# A minibinder for a bacterial outer membrane efflux protein

Target sequence: MAVSAPLRQRTARGQAQAAGLKLEKLDQEEKAERLRIQTEVDDTVSAINTSYERYVANLEEVRKARDVEEGERMRYAAGDGTLFLVNQRERATAEARMRLAEVHTEYLQAMAAFRAVTCRL

Starting binder: DIFEILQSLLDKLEEAASKSDDDDDDDDTIAVAKSLIKALEKFAKPFVRDVLRRRARRRKKKKK

Co-folded model of the target and the binder:
């Protein structure tokens, strides 16, 4: 009994201590997961804001390119420009529209990332 | 319900972006979207923190 009793007590105490450490590990893992989710929310909101600022800037670039293109068309119609210059302004507008489409996609992706994170809540 | 409010904000942001994409003379749409993003920043971060804290407290109660 003496050998069996001390061994059993040490085994039971070891099992209780292991269970306690496992519970603490699970608690710390939950806290870490909450922090990861909060960080992901912060990052996706920041990405939404940044991509929107770029979107507005690219909208302005498209507007400027369209204004320059329209002005060149008016000059050409008045006999004061060349079709080559009109064509160059059309290309600049098309390039600005391409950049706008790229940033618009990034903006939608940032919003989708935010929705995905909040859907898991 | 704040989760529904956040989804509504995201829907309006997507709508505003789609509208402005084809017509760059809509300054009101840009201003509305800017206001919605500010609201998202102001409400989303603390709200998500509160939801996560409440869920953590509920999980602890269920373990009892």
């Amino acid at each position: 009994m003496a050998v069996s009793a001390p061994l059993r007590q040490r085994t039971a105490r070891g099992q209780a201590q292991a269970a306690g450490l496992k519970l603490e590990k699970l608690d710390q893992e939950e806290k870490a997961e909450r922090l990861r989710i909060q960080t992901e929310v912060d990052d996706t909101v920041s990405a939404i804001n940044t991509s929107y600022e770029r979107y507005v800037a690219n909208l302005e670039e498209v507007r400027k390119a369209r204004d320059v293109e329209e002005g060149e068309r008016m000059r050409y119609a008045a006999g004061d420009g060349t079709l080559f210059l009109v064509n160059q302004r059309e290309r600049a507008t098309a390039e600005a529209r391409m950049r706008l489409a790229e940033v618009h996609t990034e903006y939608l992706q940032a919003m989708a990332a935010f929705r995905a994170v909040t859907c898991r809540l | 319900d704040i989760f529904e409010i956040l989804q509504s904000l995201l829907d309006k942001l997507e709508e505003a972006a789609s509208k402005s994409d084809d017509d760059d003379d809509d300054d009101d749409t840009i201003a509305v979207a800017k206001s919605l993003i500010k609201a998202l920043e102001k409400f989303a971060k603390p709200f998500v923190r509160d939801v996560l804290r409440r869920r953590a407290r509920r999980r602890k109660k269920k373990k009892k």

All structures and binding outcomes here are computed predictions, with no affinity measurements behind them.

## The loop and the helical faces

Round 1 applied S20V/E41K to the starting binder, and predicted affinity was much higher. In the binder's loop, Ser20 had grazed target Tyr55 and Leu59, while Val20 made no steady contact. On helix 2, Lys41 rested against target Val45, as Glu41 had. Elsewhere, helix 1 gained contacts with target Phe114, Thr118 and Cys119, and others were lost, including binder Leu40 against target Phe114. The contacts do not explain the size of the gain or single out either swap. This design became the template.

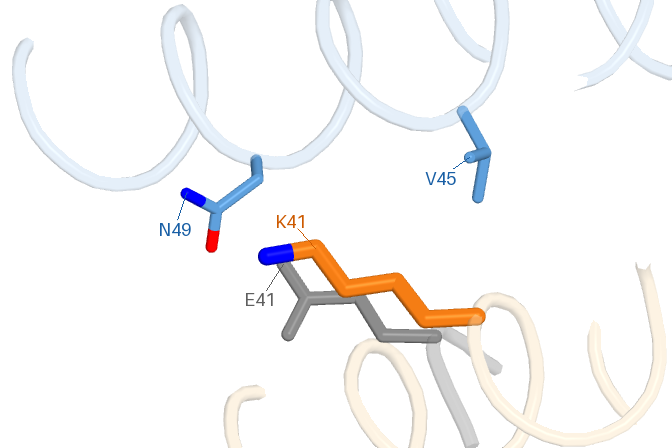
E41K near target Val45 and Asn49, with the old side chain gray, the new one orange and target residues blue. Dashes in these pictures mark polar contacts in a single prediction; the text goes by what most predictions agree on, which may be fewer bonds.

In round 2, V51D on helix 2 was predicted to weaken binding greatly. Binder Val51 had touched target Ile37 and Leu121, but aspartate reached only Leu121. A carboxylate is costly to strip of water, and these nonpolar neighbors probably offered little in return. The template kept valine.

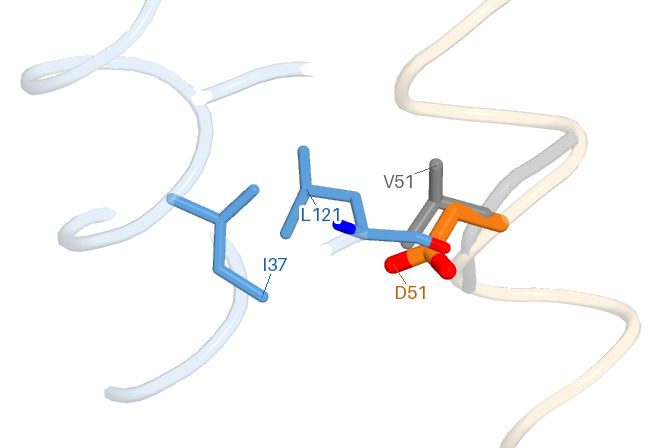
V51D with target Ile37 and Leu121.

Round 3 tried L13A/F47K, which was expected to be a far weaker binder and was dropped. On helix 1, Leu13 had lain against target Met111, and on helix 2, Phe47 had covered target Thr118 and Leu121. The variant could not be placed reliably on the target. Both swaps removed hydrophobic surface, so either could have been responsible.

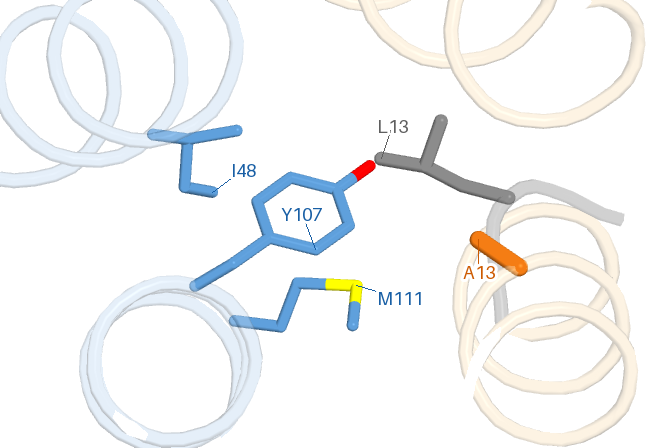
L13A with target Ile48, Tyr107 and Met111.

E14S/V48F, in round 4, was far inferior by the score and was not kept. Binder Glu14 had touched target Met111 and formed a salt bridge with Arg115, while binder Val48 had sat against target Gln38 and Val41. No dependable complex emerged. Serine gave up the charge and phenylalanine may have crowded the site, but their effects could not be separated.

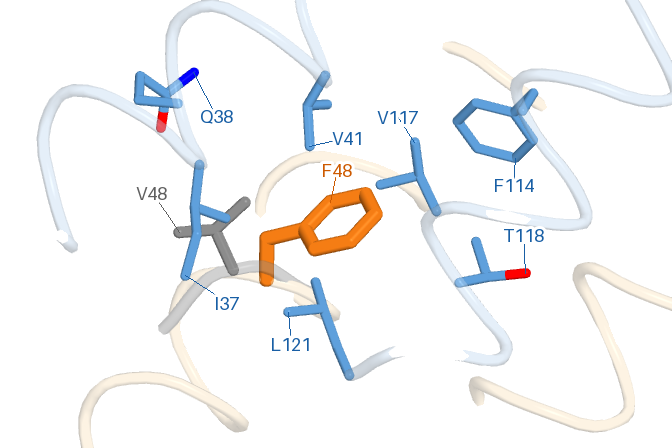
V48F among target residues including Gln38, Val41, Phe114 and Thr118.

With I37H in round 5, predicted affinity was much lower. The binder's Ile37, on helix 2, had nestled against target Ile48, Asn49 and Tyr52, whereas the histidine variant had no well-defined binding position. A flat, polar ring was probably a poor substitute for a branched hydrocarbon, and the template was unchanged.

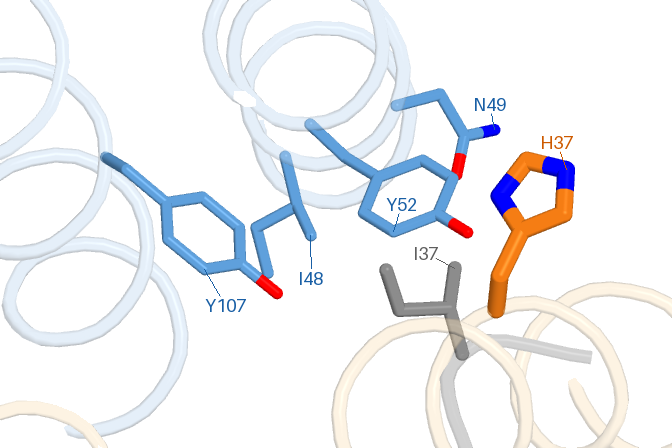
I37H with target Ile48, Asn49, Tyr52 and Tyr107.

## Side chains along helix 2

Round 6 introduced F47Y, which left predicted affinity about the same. Binder Tyr47 preserved the contacts with target Thr118 and Leu121, reached Val41 and formed a hydrogen bond to the Thr118 backbone. The shared aromatic ring seemed to matter most, and the new bond may only have repaid the cost of taking a hydroxyl out of water. Phenylalanine stayed in the template.

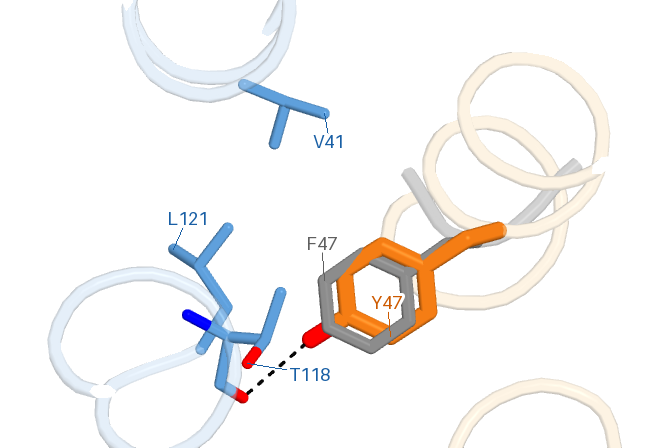
F47Y with target Val41, Thr118 and Leu121.

In round 7, V51M was predicted to weaken binding and was set aside. Like aspartate, methionine kept target Leu121 but lost target Ile37. Binder Arg55 also lost its contact with that isoleucine and its salt bridge to target Glu33. The penalty was milder than with aspartate, suggesting that nonpolar character helped but that valine's compact shape mattered too.

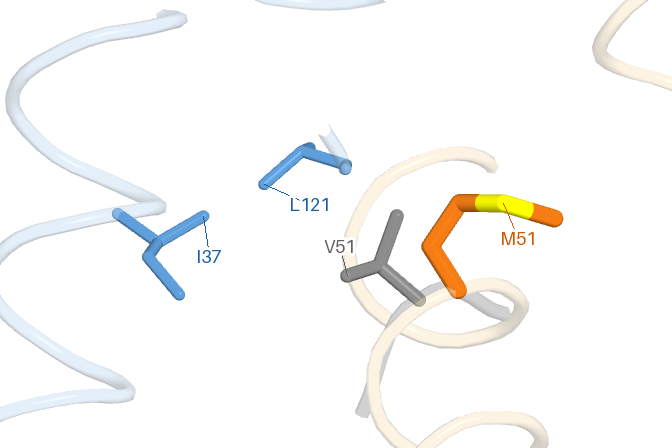
V51M with target Ile37 and Leu121.

Round 8 made the single swap F47Q, and the result was expected to be a much weaker binder. Without the ring that had covered target Thr118 and Leu121, the binder found no convincing placement. Since tyrosine had been tolerated, the likely problem was the loss of a broad aromatic surface, which glutamine's flexible amide could not replace. The template was retained.

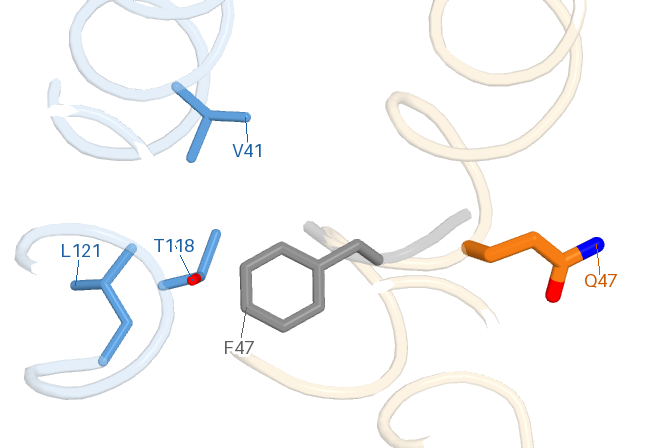
F47Q laid onto the template's pose, with target Val41, Thr118 and Leu121.

I37Y followed in round 9 and was far inferior by the score. Binder Tyr37 kept target Asn49 and reached Val45, but gave up Ile48 and Tyr52. In the loop, binder Asp25 also lost a backbone hydrogen bond with target Arg63. As with histidine, a ring appeared unable to fit the space that isoleucine filled, and the swap was discarded.

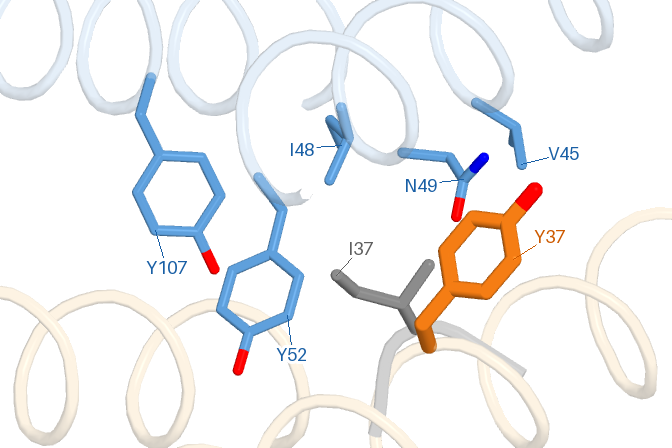
I37Y with target Val45, Ile48, Asn49, Tyr52 and Tyr107.

## The loop and its flanking helices

Round 10 tested V20G in the loop, and predicted affinity was far lower. Binder Val20 had no steady target contact to lose, yet the glycine variant could not be positioned with confidence, so contacts do not explain the result. Glycine allows more backbone freedom than valine or the original serine and may have loosened the loop. Valine was kept.

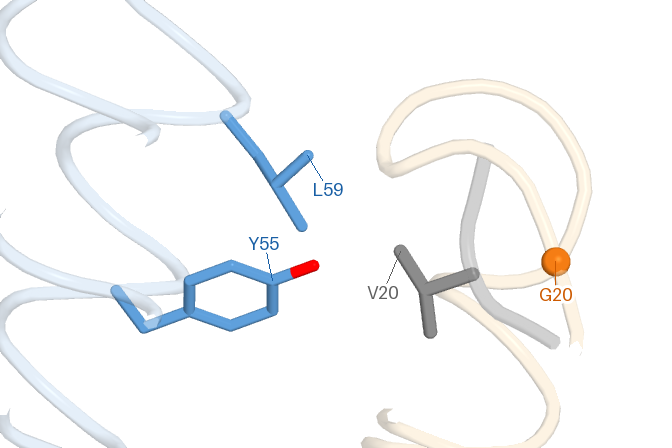
V20G laid onto the template's pose, near target Tyr55 and Leu59.

For round 11, L6K/R55Y was predicted to weaken binding sharply and was not adopted. On helix 1, Leu6 had leaned on target Phe114, but Lys6 lay against Thr118 and hydrogen-bonded to its backbone. Binder Phe3 lost target Thr118 and Cys119. On helix 2, Tyr55 still touched target Ile37 but lacked arginine's salt bridge to Glu33. Lost hydrophobic packing and lost charge pairing could each have contributed.

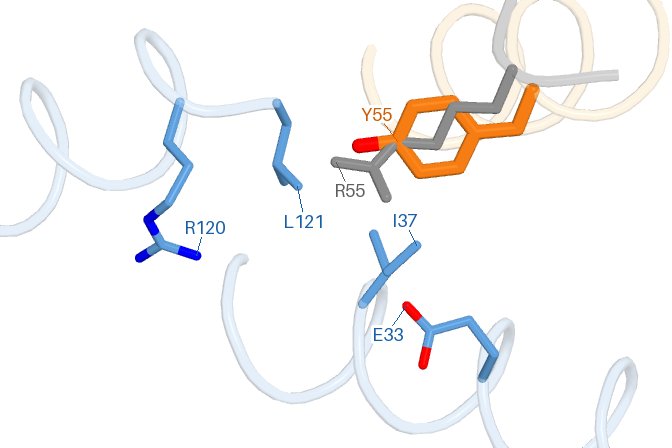
R55Y with target Glu33, Ile37, Arg120 and Leu121.

Round 12 used I37T, which was expected to be a far weaker binder. Threonine kept target Asn49 but not Ile48 or Tyr52, and new contacts elsewhere, including a salt bridge from binder Asp27 to target Arg63, did not compensate. Threonine branches like isoleucine but is smaller and polar. Together with histidine and tyrosine, it suggested a need for both isoleucine's shape and its hydrophobicity, and the template stood.

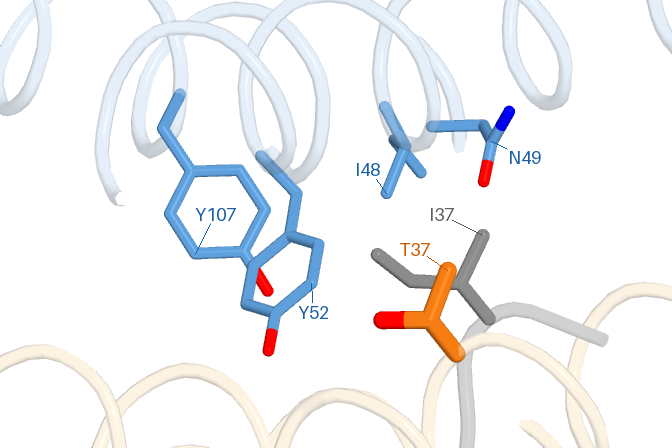
I37T with target Ile48, Asn49, Tyr52 and Tyr107.

In round 13, L13I/K41Y was much inferior by the score and was dropped. Binder Leu13 and Lys41 had rested on target Met111 and Val45, respectively, and the variant yielded no trustworthy complex. Isoleucine's branch close to the backbone may have disturbed helix 1, or tyrosine may have been too bulky. The pair could not distinguish these explanations.

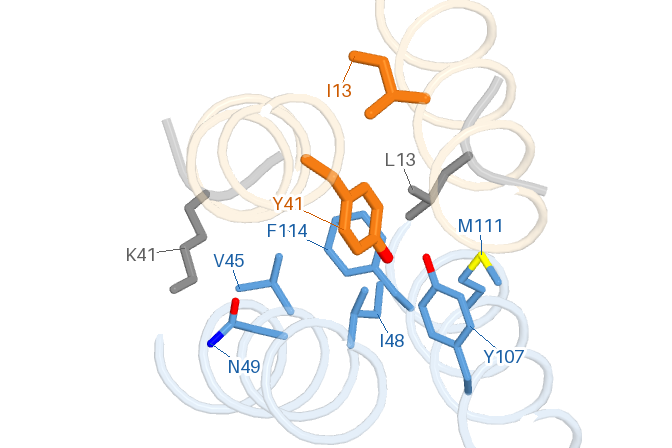
L13I/K41Y laid onto the template's pose, with target residues including Val45, Ile48, Met111 and Phe114.

## Polar contacts and the Met111 patch

Round 14 brought K34R on helix 2, and predicted affinity was higher. Binder Lys34 had lain against target Tyr52. Arginine preserved that contact and added a salt bridge to target Glu53, probably helped by its longer reach and broad charged tip. Binder Ile30 lost a backbone hydrogen bond with Tyr52, and binder Arg55 came near the like-charged target Arg36, but the balance was favorable. This design became the template.

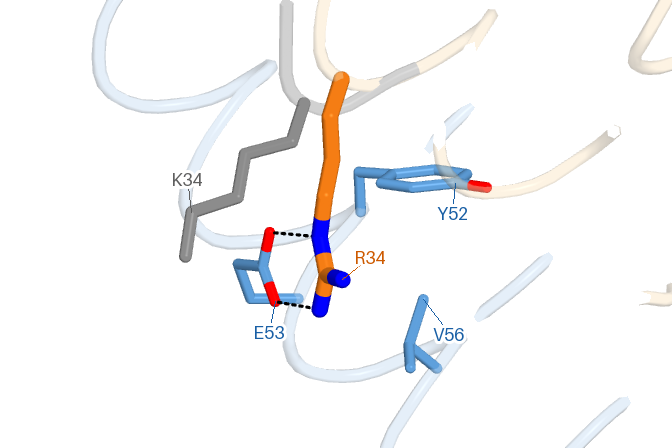
K34R with target Tyr52, Glu53 and Val56.

D24S/A33Q, in round 15, was predicted to weaken binding severely and was not carried forward. The binder adopted a different pose. In its loop, Asp24 had formed a salt bridge with target Arg63, whereas Ser24 only brushed Arg66. On helix 2, Ala33 had fitted against target Tyr52, while Gln33 touched and hydrogen-bonded to Tyr55. The missing charge, the added bulk or both may have driven the shift.

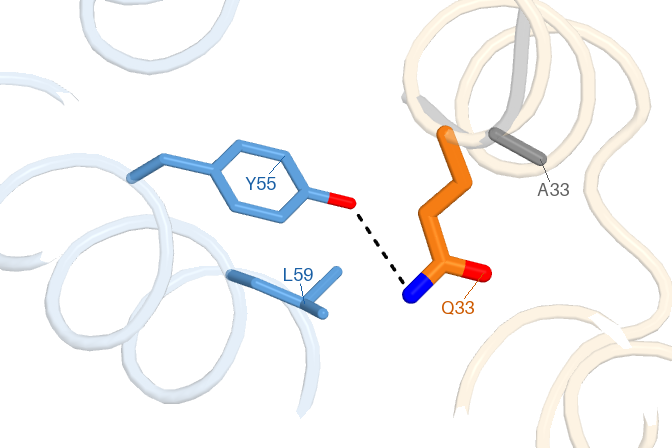
A33Q with target Tyr55 and Leu59, the old binder laid onto the new pose.

Round 16 combined L13K/L52A, giving what was expected to be a much weaker binder. Binder Leu13 had contacted target Met111, and binder Leu52 had lain along target Arg34. No reliable binding position was found. A charge beside methionine and a shortened side chain on helix 2 were both plausible causes, and the template kept both leucines.

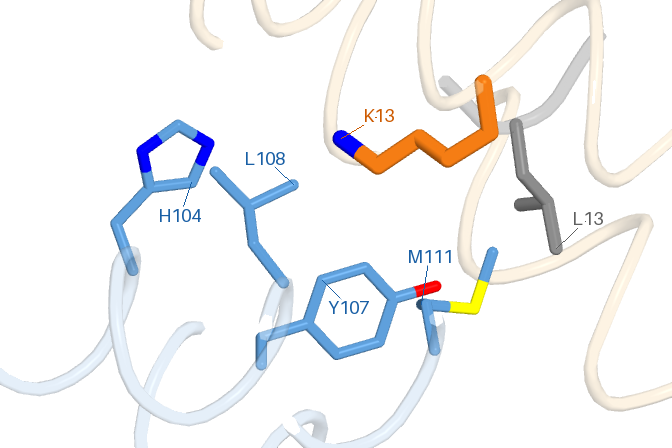
L13K with target His104, Tyr107, Leu108 and Met111.

In round 17, E14D on helix 1 left predicted binding essentially unchanged. The shorter aspartate kept the salt bridge to target Arg115 but no longer touched Met111. Binder Leu10 also lost Met111, and binder Arg59 lost its salt bridge to target Glu30. The negative charge appeared to matter more than side-chain length, and the template kept glutamate.

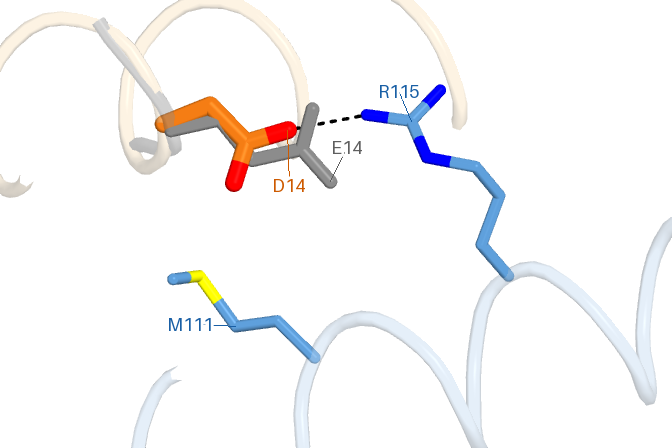
E14D with target Met111 and Arg115.

## What the target favors

The best design was the round 14 template, carrying S20V/K34R/E41K. Its predicted affinity was far higher than the starting binder's, and its interface was modelled with confidence.

Final binder: DIFEILQSLLDKLEEAASKVDDDDDDDDTIAVARSLIKALKKFAKPFVRDVLRRRARRRKKKKK

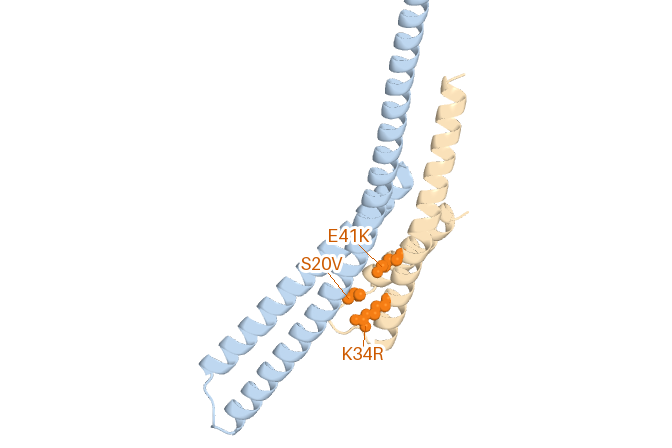
The final complex, with the target pale blue, the binder pale orange and side chains that differ from the start as orange spheres.

The predictions favored closely fitted hydrophobic side chains along helix 2. The clearest cases were isoleucine at binder position 37 against target Ile48, Asn49 and Tyr52, phenylalanine or tyrosine at 47 over target Thr118 and Leu121, and valine at 51 against target Ile37 and Leu121. On helix 1, Leu6, Leu10 and Leu13 covered target Met111 and Phe114, although positions 6 and 13 were changed only in paired swaps and position 10 was untested.

Around this core, the predictions favored complementary charges: arginine at binder position 34 for target Glu53, and either acidic residue at 14 for target Arg115. The modelled complex also paired the binder's acidic loop with target Arg63, Arg66 and Arg97, and its basic tail with target Glu30 and Glu33.

The changes to avoid, by these predictions, were rings or a small polar residue at binder position 37, loss of the ring at 47, an acidic or long flexible side chain at 51, and glycine at 20, even though that loop position made no steady contact with the target.